Sequence edits in a minibinder against a RidA family protein

The target is a RidA family protein from Bacteria candidate phyla.

Target sequence: MATAAHREEIWVPGMPRPISHFVHVVRAGRLVFVSGCVASDDQGRTVGGGDIVAQTRQAHENIKRCLAAAGATFADVCKVTVYLKNVADREKVNTVRQEYFGASRPASTLIEISQFVRPDLLIEIEAIAVLPERRGGGTRGRKRPRPASRKPRRR

Starting binder sequence: GKKRLVVQFDTSEDAYDFAEKFYELRKKNPNVTEKDVEDLLEKLGVKYKIYSESGGFRNIVVLEL

Predicted structure:
Amino acid sequence: MATAAHREEIWVPGMPRPISHFVHVVRAGRLVFVSGCVASDDQGRTVGGGDIVAQTRQAHENIKRCLAAAGATFADVCKVTVYLKNVADREKVNTVRQEYFGASRPASTLIEISQFVRPDLLIEIEAIAVLPERRGGGTRGRKRPRPASRKPRRR
Amino acid sequence: GKKRLVVQFDTSEDAYDFAEKFYELRKKNPNVTEKDVEDLLEKLGVKYKIYSESGGFRNIVVLEL
Repeated sequence: MATAAHREEIWVPGMPRPISHFVHVVRAGRLVFVSGCVASDDQGRTVGGGDIVAQTRQAHENIKRCLAAAGATFADVCKVTVYLKNVADREKVNTVRQEYFGASRPASTLIEISQFVRPDLLIEIEAIAVLPERRGGGTRGRKRPRPASRKPRRR
Repeated sequence: GKKRLVVQFDTSEDAYDFAEKFYELRKKNPNVTEKDVEDLLEKLGVKYKIYSESGGFRNIVVLEL
């Protein structure tokens, strides 16, 4: 069997529509790449106002959704990159991170940036995870195609 | 949820539209069934394929029911 990664572009329920040309999650074999998550609700509105703790929690809830869609948990995360509006928020961010990662410790980069795409955002987090080679006893590749709807569609 | 479905669409627009509507459905009905998913897909009137575990390359939505 070829060892080249099978590349999947995964759209995640509960995540807002990407505002640019990207997808919520890309899975390439055992590698999982989570697009930068911010404190957005499902409508793309910022949650938490100016509260870095609230924004950090929402960003992590969004990462959790993305990881779950690829079959991963925070325990599978190998690397995070944290972008902050204000690096002085580092300790508050770390406290929330510990709530989500528990005993797991990811490789980490944390830096201050000049601005986010929306000015009320305080934090953005991207993640890379690696799935166990076997989860739950093996590869499951059974296909069950169903007929497409024949109703007219509006585009 | 205790069942994993992979739904594949022809376009990213259809994948996102389905993901959004599924999220709203799950909020109202936490015990969404596979039949509920099929009914939603038929109501949307889009082309799709369903895999029971894994499959597809692009424009997929992964559900845990």

All structures and binding outcomes here are predictions from a modelled interface, and none is measured.

Trial 1 applies E42K+V46A+K47F+R58Q to the starting binder, the first parent sequence. Binder R58 forms a salt bridge with target E9 and lies near the like-charged target R7, while the other three residues make little or no contact. Relative to the parent sequence, the set is predicted to be strongly detrimental to binding. The variant cannot be placed reliably on the target. Loss of the salt bridge may contribute, but R58Q is not tested alone.

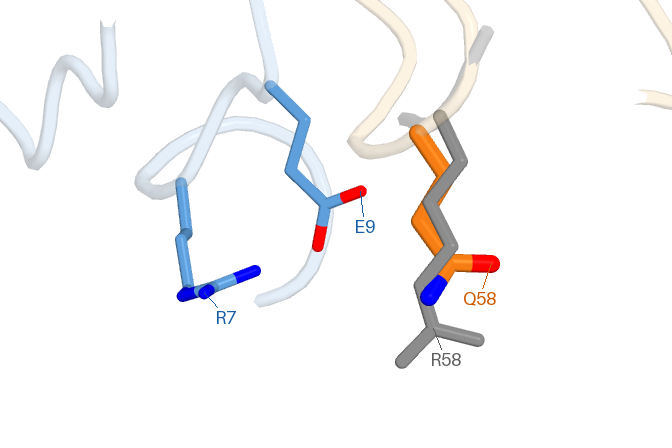
Binder edit R58Q, with the old side chain in gray, the new one in orange, and target R7 and E9 in blue. The close-ups each come from a single predicted structure, whose polar contacts are dashed; some don't hold up in repeat predictions, and the text doesn't count them.

Trial 2 makes E42H+E53Y+N59V+V61A. V61, in the binder's third strand, rests against target P13, loop residue N59 grazes target E9 and W11, and E42 and E53 are peripheral. With these edits in place, affinity is expected to be much lower. No dependable complex emerges, so weaker packing by the smaller A61 is only one possible cause.

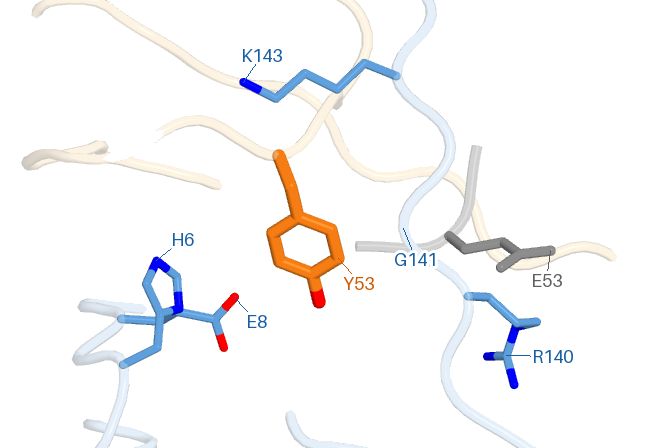
E53Y, with the variant overlaid on the parent pose, near target H6, E8 and K143.

Trial 3 introduces A15G+Y48T+S52I+N59K. A15, in the binder's first helix, lies against target W11, and the others touch the target lightly at most. Predicted binding falls far below that of the parent sequence, and the binding mode is uncertain. Glycine could remove a contact and loosen the helix, although the four effects cannot be separated.

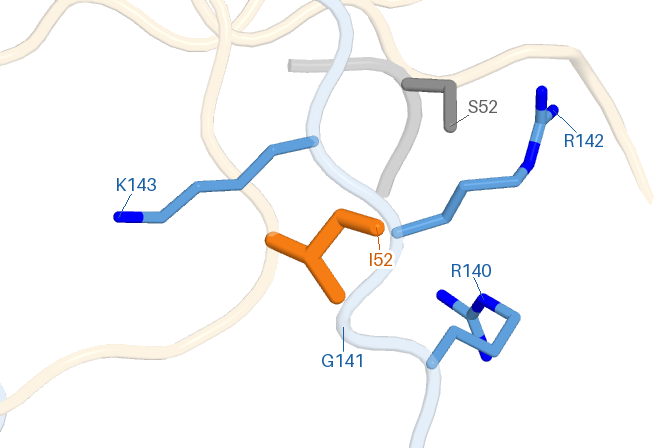
S52I, with the variant overlaid on the parent pose, near target R140 to K143.

Trial 4 tests G55Q, at a binder loop position that brushes target E8. The edit is predicted to be roughly neutral for binding, and it is not kept. The binder shifts, but Q55 only skims target H6 and E8, suggesting that the added side chain finds little to hold.

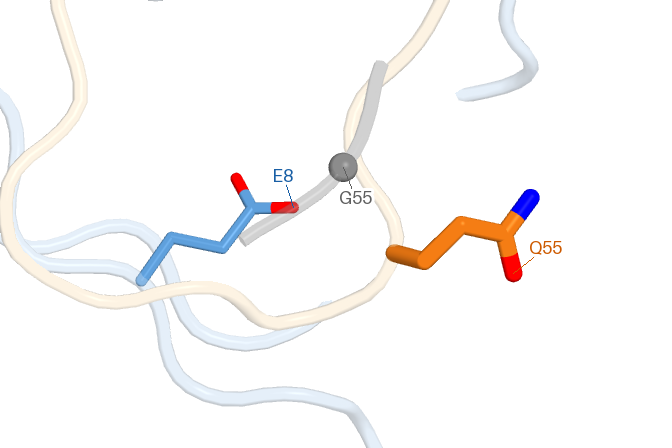
G55Q beside target E8.

Trial 5 combines Y23F+G55Q+F57G. Binder Y23, in the first helix, contacts target P13, G14 and D42. In the loop with G55, F57 leans on target H6 and shares a backbone hydrogen bond with target E9. Once these edits are in the sequence, computed affinity is much higher, and the variant becomes the parent sequence. F23 keeps the same neighbours, G57 pairs with the backbone of both target R7 and E9, and binder Y16 now reaches target H24. Flexible glycine may let the loop follow the target strand more closely. G55Q alone was neutral, which points to the other edits without distinguishing between them.

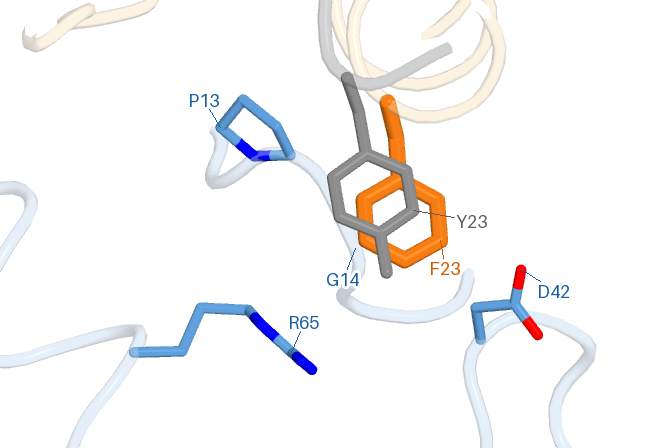
Y23F among target P13, G14, D42 and R65.

Trial 6 tests I60L in the third strand. Binder I60 pairs with the backbone of target E9 and W11, and its side chain meets target E8 and I10. Predicted binding is about level, so the parent sequence stands. L60 preserves these contacts, and the backbone of binder Q55 gains a hydrogen bond to target H6. The two equally sized hydrophobic side chains appear interchangeable.

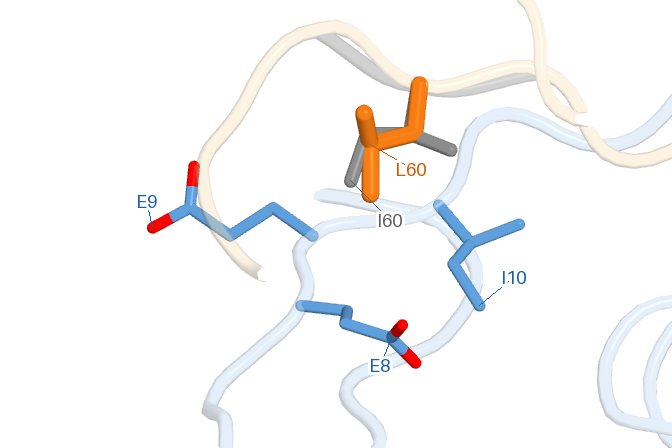
I60L against target E8, E9 and I10.

Trial 7 makes E38Q+I50Q+V62W. Binder E38 forms a salt bridge with target R146, I50 pairs with that residue's backbone, and V62 contacts target I10 and A69. The combination is predicted to be detrimental to binding. Q38 hydrogen-bonds to target R150, and Q50 merely rests against R146. W62 leaves target I10, bonds to E8 and spreads over R27, A69 and A70. These new contacts apparently fail to repay those given up.

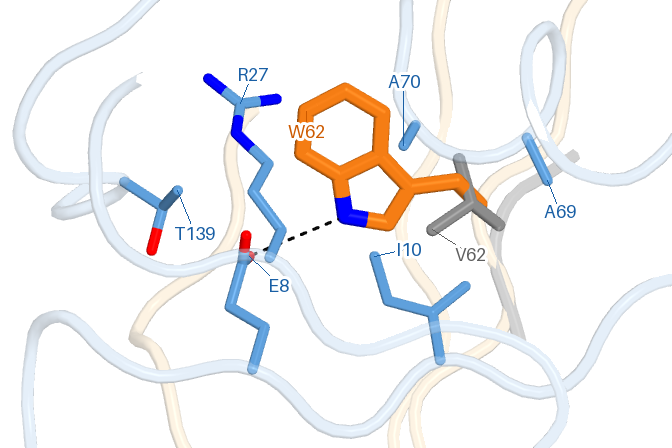
V62W with target E8, I10, R27, A69 and A70.

Trial 8 tests N59S, at a binder loop residue in only marginal contact with target E9 and W11. With serine in place, affinity is expected to be much lower. S59 makes the same faint contacts, but binder I60 loses its packing against target I10. Asparagine may therefore shape the entry into the third strand, a role that its own contacts would not reveal.

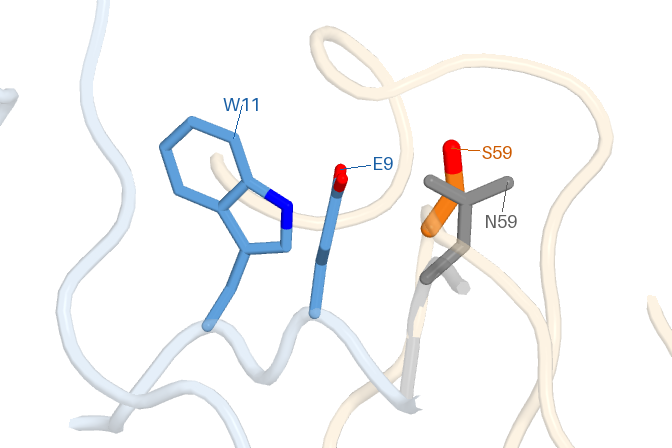
N59S near target E9 and W11.

Trial 9 introduces K2R+A19P+E34Q+E38Q. Binder A19 sits against target P13, E34 and E38 form salt bridges with target R146, and K2 has no stable partner. Modelled binding drops sharply, and no reliable pose is found. Proline lacks the amide hydrogen that a helix needs and plausibly distorts the first helix, though the lost charges may also matter.

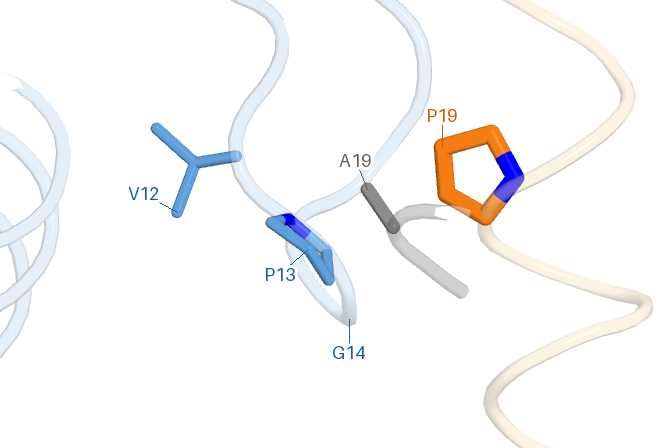
A19P facing target V12, P13 and G14.

Trial 10 makes E34P+Y48F+Q55R+E64A. Binder E34 pairs with target R146, and Y48 contacts target A148, partly through a backbone hydrogen bond. Q55 makes only glancing contacts and E64 no lasting ones. The set is predicted to be about neutral for binding and is not retained. The pose moves, R55 grazes target E8, and the A148 contact and the E34 and E38 salt bridges disappear. The target's basic C-terminal region thus seems to contribute little.

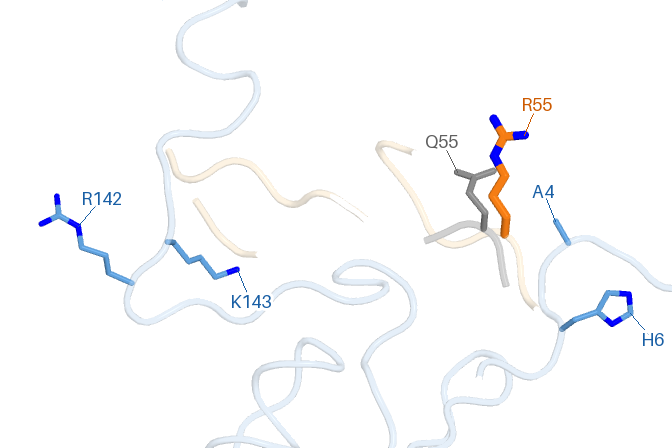
Q55R with target A4, H6, R142 and K143.

Trial 11 applies Y16Q+E34Q+I60V. Binder Y16 contacts target W11, P16, R17 and H24 and hydrogen-bonds to the R17 backbone. E34 pairs with target R146, and I60 covers target E8 and I10. After these edits, computed affinity is lower. Q16 packs against only W11 and R17, and V60 keeps only its backbone pairing. Reduced packing at both sites probably outweighs a new salt bridge between binder E20 and target R17.

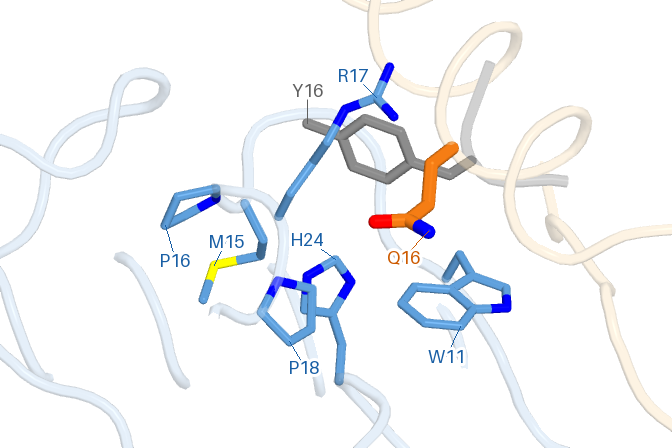
Y16Q among target W11, P16, R17 and H24.

Trial 12 tests E20Q, at a first-helix position with no persistent target contact. Predicted binding rises, and the edit joins the parent sequence. Q20 hydrogen-bonds to the backbone of target G14, while binder E38 loses its salt bridge with target R146. Unlike a carboxylate, an amide can donate a hydrogen bond, and removing a negative charge near target D42 may also help.

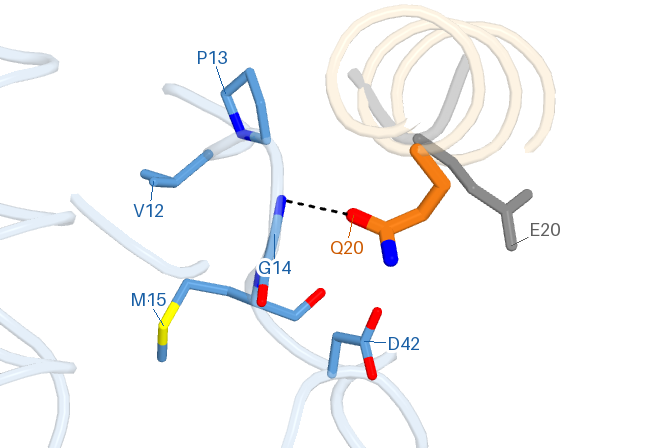
E20Q near target P13, G14, M15 and D42.

Trial 13 combines Y16F+E24Q+E53K+I60L. Binder Y16 lies among target W11, P16, R17 and H24, and I60 on target E8 and I10. E24 has no regular contact, and E53 brushes target R142. The set is predicted to be beneficial for binding, and all four edits are carried forward. F16 keeps the ring packing without the hydroxyl bond, L60 keeps the strand contacts, and K53 remains peripheral. Q24 hydrogen-bonds to target D42, Q20 switches from target G14 to the D42 backbone, and the Q55 backbone bonds to target E8. A neutral amide facing acidic D42 is a plausible source of the gain, but it is not isolated.

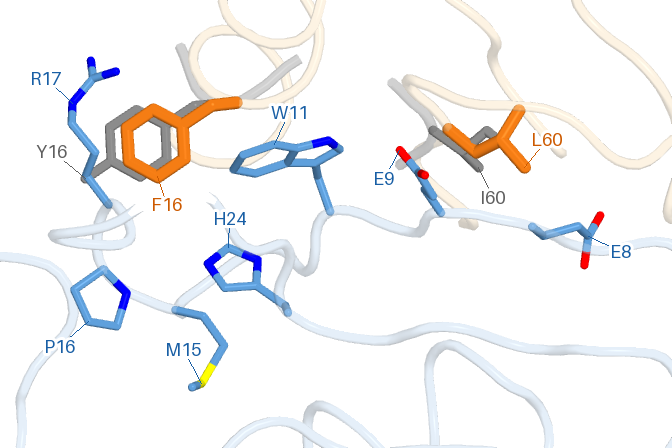
Y16F+I60L with target E8, E9, W11, P16, R17 and H24.

Trial 14 makes Q20I+F23Y+N59K+L60I. Binder Q20 bonds to target D42, F23 covers target P13, G14 and D42, and N59 and L60 run along the target strand around E9. With these edits, affinity is expected to be much lower. The complex cannot be modelled with confidence. Isoleucine cannot replace the Q20 side-chain hydrogen bond, and the N59S result makes loss of the asparagine another likely cause.

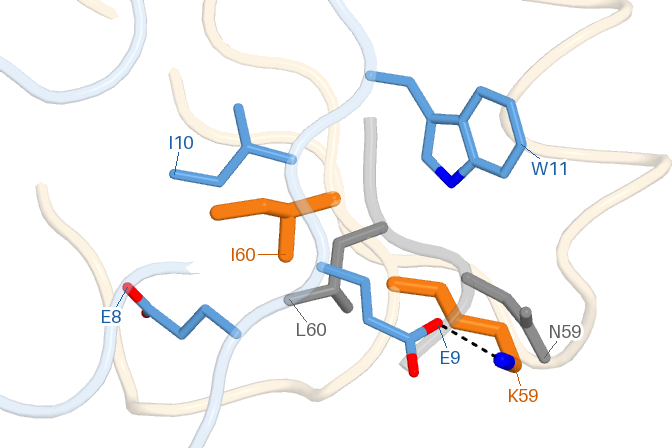
L60I+N59K alongside target E8 to W11.

Trial 15 tests the reversion L60I alone, where binder L60 contacts target E8 and I10. Predicted binding is essentially flat, and leucine stays. I60 makes the same contacts in a shifted pose, in which binder S54 packs against target E8 and Q55 loses its bond to it. The reversion by itself is therefore unlikely to explain the preceding drop.

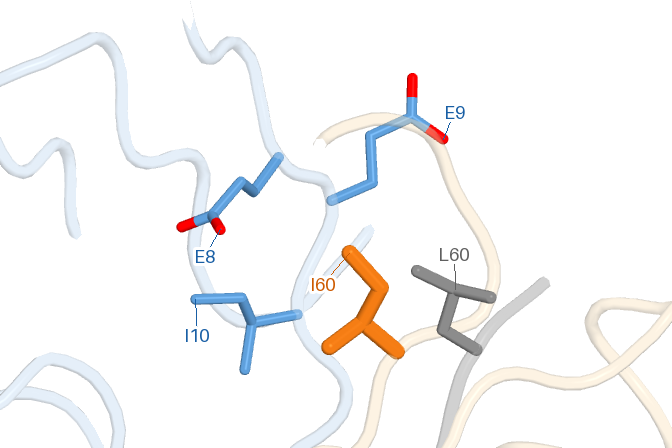
L60I against target E8, E9 and I10.

Trial 16 introduces F16Y+F22Y+Q24N+L60H. Binder F16 occupies the patch around target W11 and H24, F22 touches target P13, Q24 bonds to target D42, and L60 covers target E8 and I10. The set is predicted to be strongly detrimental to binding. The binder moves, and Y16 regains its bond to target R17 but loses H24. Y22 still meets P13, the shorter N24 scarcely reaches D42, and H60 bonds to E8 while staying on I10. Lost reach at position 24 and added polarity at 60 may both be costly.

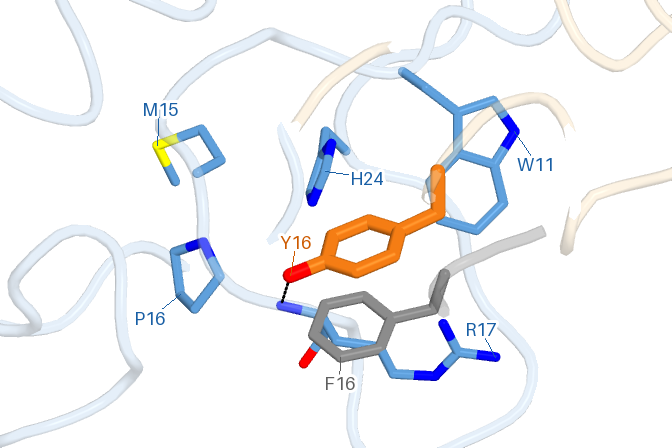
F16Y among target W11, P16, R17 and H24.

Trial 17 applies A15S+F16G+F23H to the first helix, where binder A15 and F16 meet target W11 and F23 covers target P13, G14 and D42. Once these edits are made, computed affinity is much lower. In the altered pose S15 still contacts W11, but G16 hardly touches the target. H23 and binder K27 gain polar contacts with D42 as Q20 loses its own. Removal of the F16 ring, together with glycine's poor fit to a helix, is the likeliest explanation.

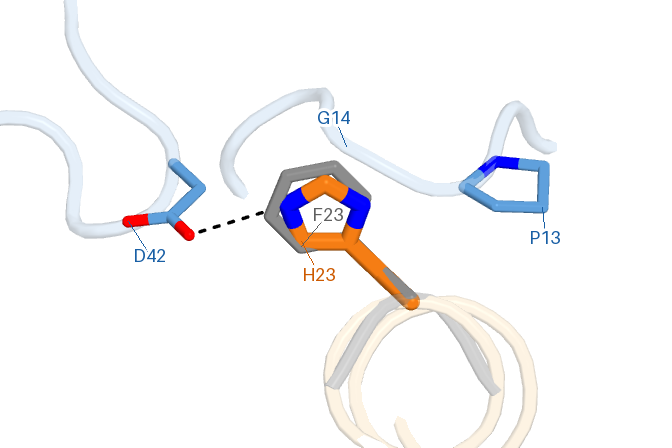
F23H, with the parent binder overlaid on the new pose, near target P13, G14 and D42.

Trial 18 makes R4L+F23S+R58K+L60F. Binder R4 has no stable contact in this parent sequence, F23 spans target P13, G14 and D42, R58 forms a salt bridge with target E9, and L60 covers target E8 and I10. Predicted binding is far down. The pose shifts, S23 reaches only P13, and K58 touches E9 without the salt bridge, while F60 retains the strand contacts. The losses at 23 and 58 may outweigh new bonds from binder K27 to target D42 and from binder G56 to target H6.

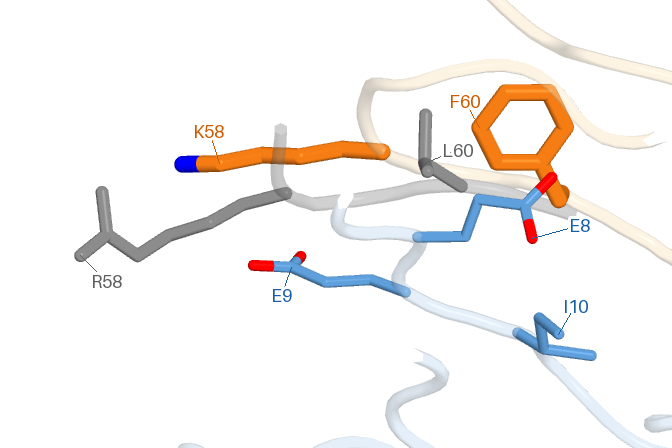
L60F+R58K against target E8, E9 and I10.

The best design overall is that of trial 13, which carries Y16F+E20Q+Y23F+E24Q+E53K+G55Q+F57G+I60L. It is predicted to bind far better than the starting binder, and its interface is modelled with confidence.

Final binder sequence: GKKRLVVQFDTSEDAFDFAQKFFQLRKKNPNVTEKDVEDLLEKLGVKYKIYSKSQGGRNLVVLEL

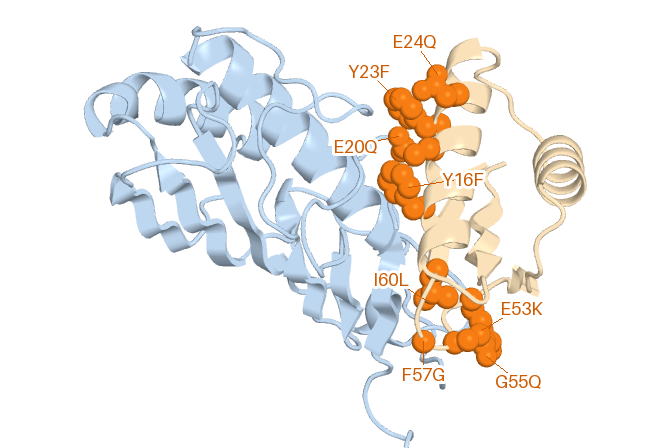
The final complex, with the target in pale blue, the binder in pale orange, and side chains that differ from the start as orange spheres.

The predictions favor a binder that pairs with the target strand from R7 to W11 and lays a helix over the following loop. Along the strand, they favor glycine at binder position 57, arginine at 58 opposite target E9, asparagine at 59, and leucine or isoleucine at 60, with V61 and V62 against target P13 and I10, respectively. On the helix, they favor small residues at 12, 15 and 19 and aromatic rings at 16, 22 and 23, covering target W11, P13 and their neighbours. Glutamine is preferred to glutamate at 20, and probably at 24, near target D42. Among these preferences, only those at 20, 59 and 60 rest on single edits. The others are inferred from contacts and combined edits.

The predictions disfavor replacing binder N59 and, less certainly, placing glycine or proline in the first helix, removing the rings at 16 or 23, or using a smaller or polar residue at 60 or a bulky one at 62. Salt bridges to the target's C-terminal region appear dispensable.